# Reshaping a minibinder's interface with a DUF721 domain

The surface covered by this minibinder lies on a DUF721 domain-containing protein from Pseudomonadota. It combines a face of β-strands with a short helix and neighboring loops, and it mixes nonpolar, polar and charged side chains. The 90-residue binder met it with helices 1 and 4.

Target sequence: MAGGRSLVRLDPVHRGERIEVWQARAYSVPVDPLLPLERMTEPYTAVATITIDAGTAYVQGMHGEMSRAIMRSFRARLRAIGVSRIRWQRQRARGVKQVEQEA

Starting binder: GIEDKSPKEIIKEFQKFANEMRQEVKALANGGITEKKVKKFIKKKTKTFKKKYSIDDLKKSDAGKTIQKLFDREVKVLIIIVIIIIKSKN

Here is the predicted structure of the unmutated complex.
């Protein structure tokens, strides 16, 4: 039996020698994180691209609707794959801002 | 027919298409194709899928709006993935 449902799922996209690329998808209801993406019928409400390098996740291209519950699920999923730190890059009117948090 | 599929069935077909497109895009990026050409490939493939399932005709419905949002998000993420893969090989 899968380990329960989650608001966020992580899917690997690319594995290089040093870095890994993953996608995070968030949903308005908990979903099975192990179901193959091509069999999902629930539409995701947010998506992000994550580059993982040495236990740090760099979040790029986050689009969609976020909530406190989704962020908690996202952090938990990142911890489960060995991520200890999260860094964000946000475009602002005055330039790019870097934000860093523990997973 | 395909045009009679429920919103959940269209979303499922979209997920299959997105997965296939991700694999094709990764192969092109690994083979050394330029970022610009990959973006054109993505645009062409999404246009073809939208015509096949008449997605533009559905955009006024709640289901069509949902599917359109999924398309826009997937395309943006694919472009980011391509850039990362191409840069990692250089």
């Amino acid at each position: 039996m899968a380990g329960g449902r989650s608001l966020v799922r992580l899917d690997p996209v690319h594995r290089g020698e040093r870095i890994e690329v993953w996608q995070a998808r968030a949903y308005s209801v908990p979903v099975d994180p192990l179901l193959p993406l091509e069999r999902m019928t629930e539409p995701y409400t947010a998506v992000a691209t994550i580059t993982i390098d040495a236990g740090t996740a760099y979040v790029q291209g986050m689009h969609g609707e976020m909530s406190r519950a989704i962020m908690r699920s996202f952090r938990a999923r990142l911890r489960a794959i060995g991520v200890s730190r999260i860094r964000w890059q946000r475009q602002r009117a005055r330039g790019v801002k870097q934000v860093e948090q523990e997973a | 027919g395909i045009e009679d599929k429920s919103p959940k069935e269209i979303i499922k077909e979209f997920q299959k298409f997105a997965n296939e497109m991700r694999q094709e895009v990764k192969a092109l990026a690994n083979g050394g194709i330029t970022e610009k050409k990959v973006k054109k490939f993505i645009k062409k493939k999404t246009k073809t899928f939208k015509k096949k399932y008449s997605i533009d005709d559905l955009k006024k419905s709640d289901a069509g709006k949902t599917i359109q949002k999924l398309f826009d998000r997937e395309v943006k993420v694919l472009i980011i993935i391509v850039i990362i893969i191409i840069k990692s090989k250089n």

All structures and outcomes here were computed, and none was measured in an experiment. Each variant was built on the current lead, the best design up to that point, and compared with it. Mutations always refer to the binder.

## 1. I81L

I81L scored far above the starting design and became the current lead. On helix 4, isoleucine had rested against target V13 and Q23, whereas leucine touched V13 and V21. Moving the side chain's branch farther from the backbone probably gave a better fit to these nonpolar strand residues.

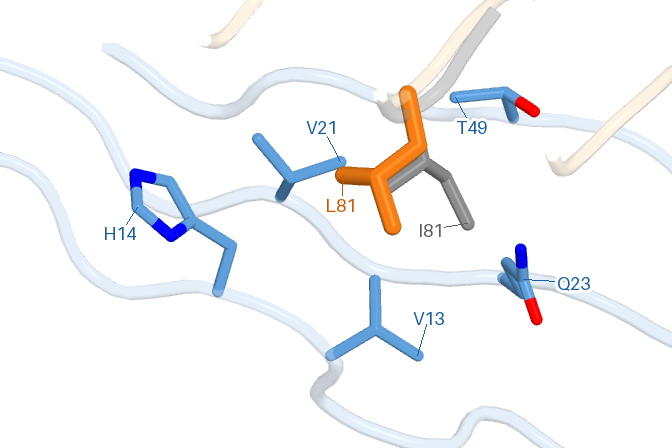
I81L near target V13, V21 and Q23, with the old side chain gray, the new one orange and target residues blue. These views use one predicted model apiece and draw its polar contacts as dashes; some don't hold up in repeat predictions, and the text doesn't count them.

## 2. V77T

Computed binding went up with V77T, which was carried forward. Valine, a turn back along helix 4, had lain against target Q23 and V47. Threonine kept the V47 contact and formed hydrogen bonds to target Q23 and T49. Its similar shape and added hydroxyl likely suited this partly polar patch.

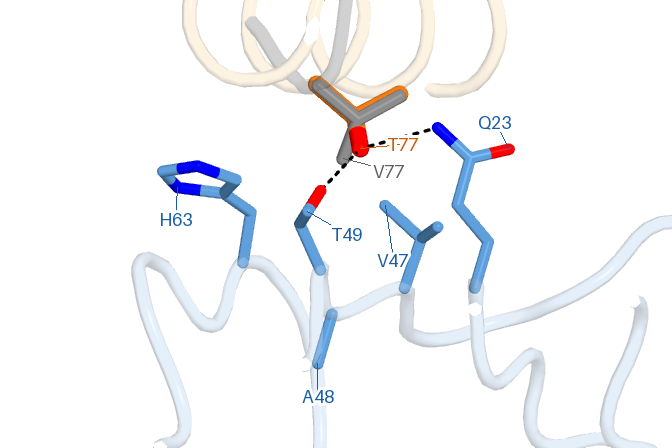
V77T with target Q23, V47 and T49.

## 3. R73Q+I85Y

R73Q+I85Y was predicted to be very damaging and was dropped. On helix 4, R73 had touched target Y44 and V47 and hydrogen-bonded to the T45 backbone, while I85 had met target H14. The variant could not be placed reliably on the target, so its contacts were unknown and neither mutation could be singled out.

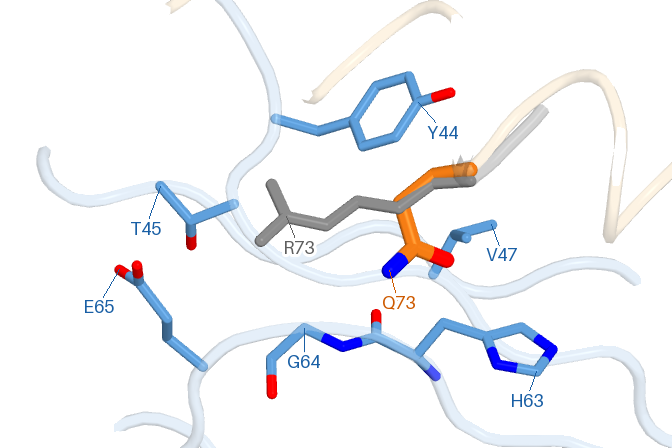
R73Q, laid onto the earlier design's pose, with target Y44, T45 and V47.

## 4. L70Y

L70Y scored far below the current lead. Leucine on helix 4 had nestled against target P43 and Y44, with a backbone hydrogen bond to Y44. Tyrosine retained only P43, and helix 1 lost contacts with target V13, E38 and T41. The larger ring may have shifted how the binder sat.

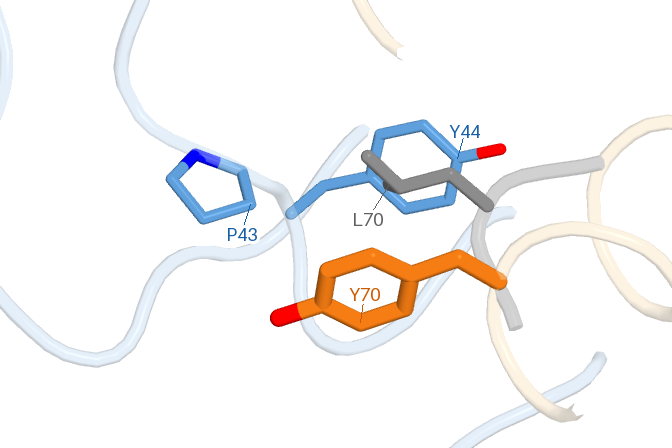
L70Y beside target P43 and Y44.

## 5. Q15N+R22S

Q15N+R22S was predicted to strengthen binding, and both helix 1 mutations joined the current lead. Q15 had touched target E38 and M40. The shorter asparagine met L37 and M40 and hydrogen-bonded to the backbone of M40 and E42. Serine gave up R22's contact with target V13 but kept its hydrogen bond to Q23, and it removed a positive charge close to target R25.

Either the backbone bonds or reduced repulsion could explain the gain, as the mutations were not tried separately. Elsewhere, binder F14 reached target Y44, and binder T77 lost its bond to Q23.

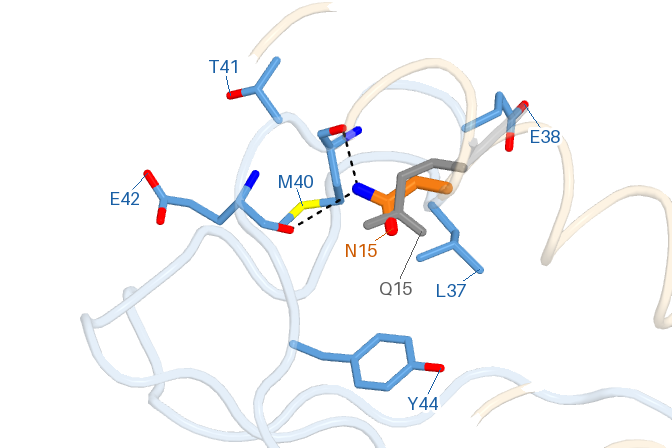
Q15N among target L37, E38, M40 and E42.

## 6. K26D

K26D left computed binding about level and was not kept. Lysine on helix 1 had touched target V13 and H14 and hydrogen-bonded to the V13 backbone. Aspartate touched the same residues but bonded to H14, an exchange that apparently offset the loss.

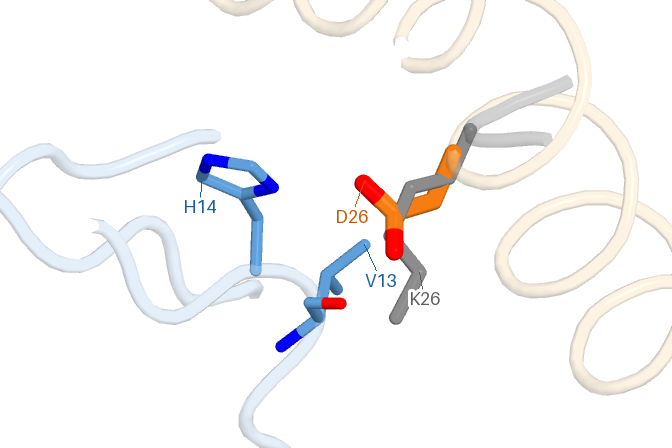
K26D next to target V13 and H14.

## 7. N19V

N19V was predicted to be tolerated, with no clear gain, so the current lead stood. Asparagine on helix 1 had contacted target L37 and hydrogen-bonded to E38. Valine lay against both without the bond, suggesting that nonpolar contact could stand in for it.

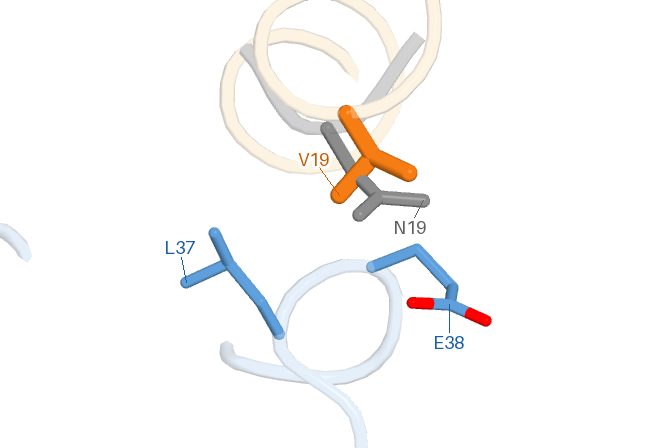
N19V alongside target L37 and E38.

## 8. R73N+L78H

Computed binding fell sharply with R73N+L78H. In the current lead, R73 touched target Y44, H63 and G64, hydrogen-bonded to the T45 backbone and formed a salt bridge with E65. Asparagine kept only the Y44 and H63 contacts. Nearby on helix 4, L78 had lacked any consistent target contact, and histidine merely grazed target Q23. Losing arginine's polar bonds was a plausible cause, though L78H may have contributed.

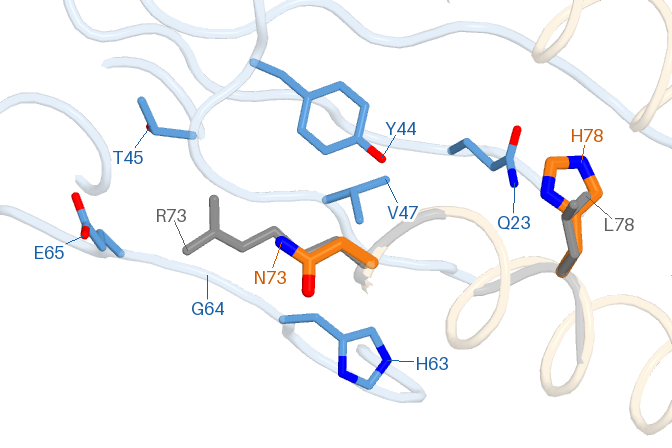
R73N+L78H with target Q23, Y44, T45, H63 and E65.

## 9. R73E

R73E was predicted to weaken binding greatly. Glutamate still touched target Y44 and H63 but lost G64, the T45 backbone bond and the E65 salt bridge. This isolated position 73 as sensitive, probably because a shorter, negative side chain could neither donate that hydrogen bond nor pair with E65.

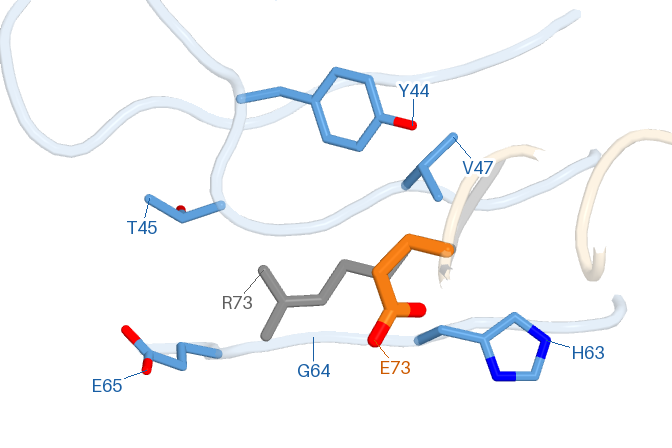
R73E facing target Y44, T45, H63 and E65.

## 10. E74A

E74A was predicted to be very harmful. This helix 4 glutamate had formed a salt bridge with target R25 and hydrogen bonds with Y44. Alanine only brushed Y44. The carboxylate likely anchored the helix by accepting hydrogen bonds and balancing R25's charge, which a methyl group cannot do.

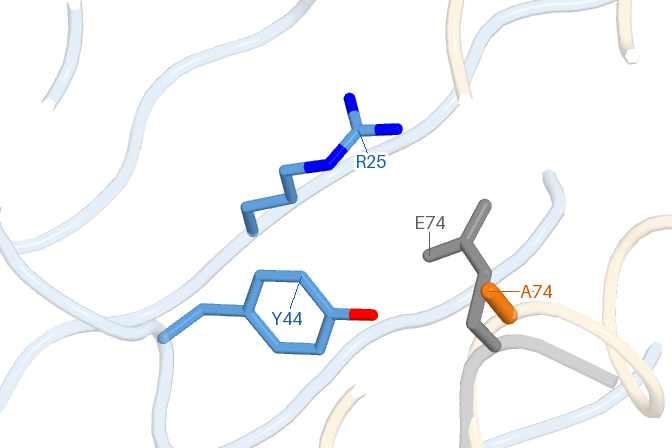
E74A with target R25 and Y44.

## 11. K76Q

K76Q scored below the current lead. Lysine on helix 4 had leaned on target H63, and glutamine kept that contact while adding a hydrogen bond to it. However, binder T77 lost its backbone bond to target T49. That loss or the missing charge may have mattered, but the contacts left the cause unclear.

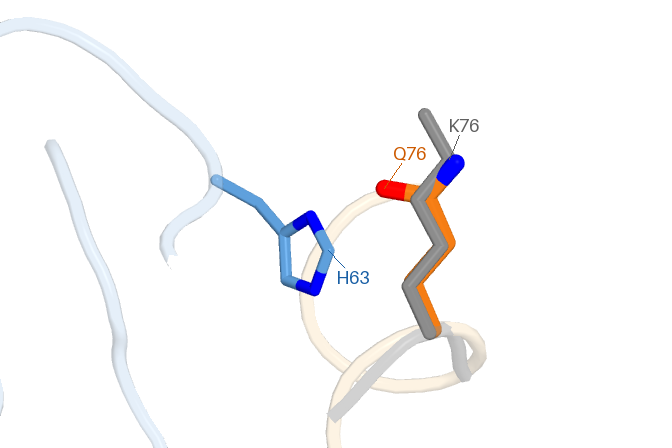
K76Q against target H63.

## 12. K12A+L70N

Computed binding went down with K12A+L70N. K12 on helix 1 had touched target T41, whereas alanine only skimmed E38, M40 and T41. Asparagine at 70 touched and hydrogen-bonded to target Y44 but lost leucine's P43 contact, and binder R73 lost its salt bridge to target E65. Reduced nonpolar packing may have hurt, although the mutations' shares could not be separated.

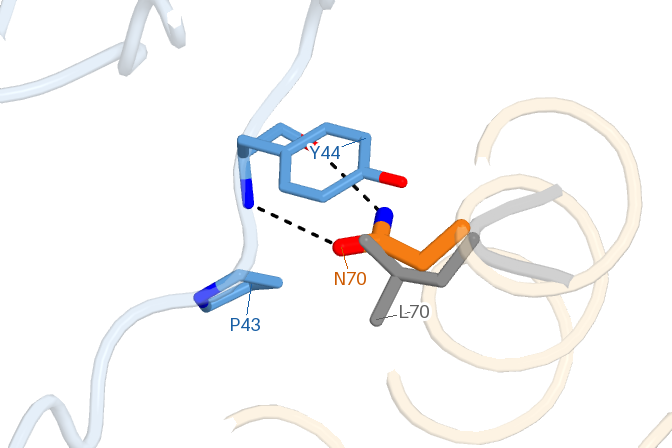
L70N near target P43 and Y44.

## 13. K69R+L78H

K69R+L78H scored well below the current lead, a large drop. Both sites lay at the interface's margin on helix 4. K69 had grazed target E65, and arginine found no lasting partner. Histidine brushed target Q23 and R25, where L78 had made no regular contact. These small local changes did not explain the result, though helix 1 also lost contacts with target L37, T41 and E42.

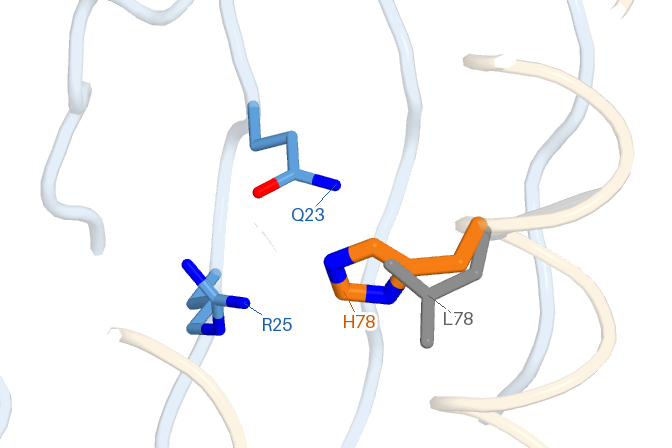
L78H close to target Q23 and R25.

## 14. K26Q+R73G

K26Q+R73G was predicted to be highly damaging. Glutamine preserved K26's bond to the target V13 backbone and added one to H14. Glycine lost R73's bonds to target T45 and E65 and made only faint contact with Y44, V47 and H63. Since position 26 had tolerated aspartate, R73G was the likelier cause, and glycine can also destabilize a helix.

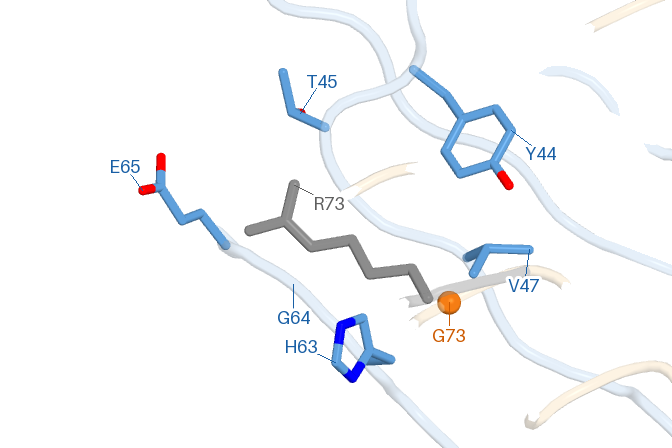
R73G with target Y44, T45, H63 and E65.

## 15. K8Y+K16L

With K8Y+K16L, computed binding dropped steeply. These helix 1 lysines had touched target T41 and E38, respectively. Tyrosine made no persistent contact, and leucine moved to target R39 and T41. Binder F14 also lost target Y44. Removing positive charge near acidic E38 may have been costly, but neither mutation was tested alone.

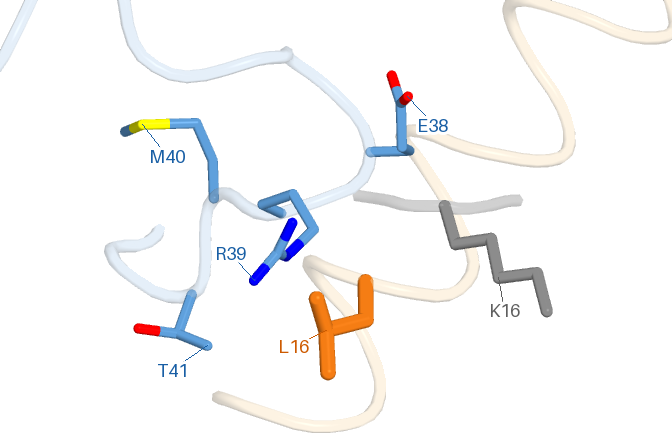
K16L beside target E38, R39 and T41.

## 16. R73A

R73A was predicted to weaken binding severely. Alanine barely reached target Y44, V47 and H63 and lost arginine's bonds to T45 and E65. Because alanine favors helices and carries no charge, the drop suggested that arginine's own interactions mattered, beyond any repulsion from glutamate or flexibility from glycine.

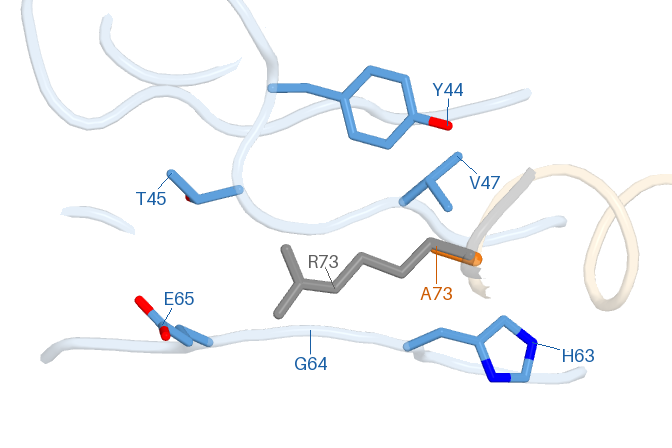
R73A near target Y44, V47, H63 and E65.

## 17. K8F+I80Y

K8F+I80Y scored far below the current lead. Phenylalanine reduced K8's contact with target T41 to a light touch. On helix 4, I80 had sat against target T49 and Q60, while tyrosine left T49 and lay along Q60, G61 and H63. Either ring may have fitted poorly, and the pairing did not show which.

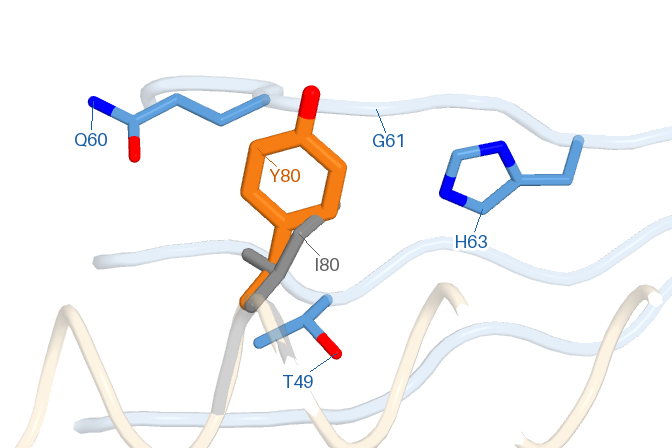
I80Y among target T49, Q60, G61 and H63.

## The resulting design

The best design was variant 5, carrying Q15N+R22S+V77T+I81L. It scored far above the start, and its interface was predicted with confidence.

Final binder: GIEDKSPKEIIKEFNKFANEMSQEVKALANGGITEKKVKKFIKKKTKTFKKKYSIDDLKKSDAGKTIQKLFDREVKTLIILVIIIIKSKN

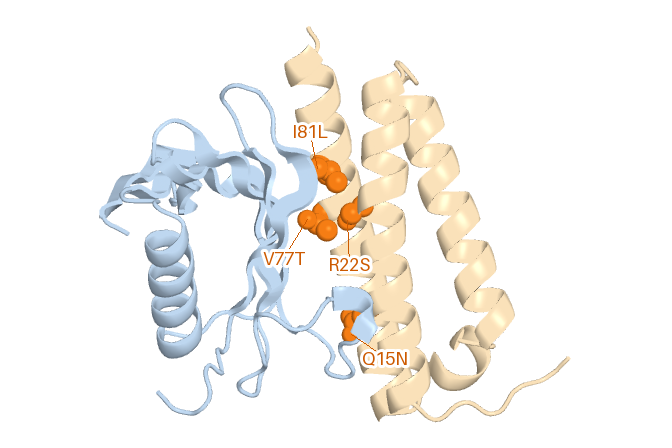
The whole final complex, with the target pale blue, the binder pale orange and side chains that differ from the start as orange spheres.

## What this target wants from a binder

The predictions favored a helix 4 matched closely to the target's chemistry. R73 supplied a long, positive side chain for the target's T45 backbone and E65, and E74 supplied a carboxylate for R25 and Y44. Leucine suited position 70, against target P43 and Y44, and position 81, against V13 and V21. Position 77 favored a small hydroxyl-bearing residue near target T49, and position 76 preferred lysine to glutamine.

On helix 1, the predictions favored N15 and S22 as a pair, bonding to the target's loop backbone and Q23 without placing a positive charge beside R25. Positions 19 and 26 each tolerated a change in chemistry.

The predictions argued most clearly against replacing R73, removing E74's carboxylate or putting tyrosine at 70. Rings at 8, 78, 80 and 85 also warranted caution, although they appeared only alongside other mutations.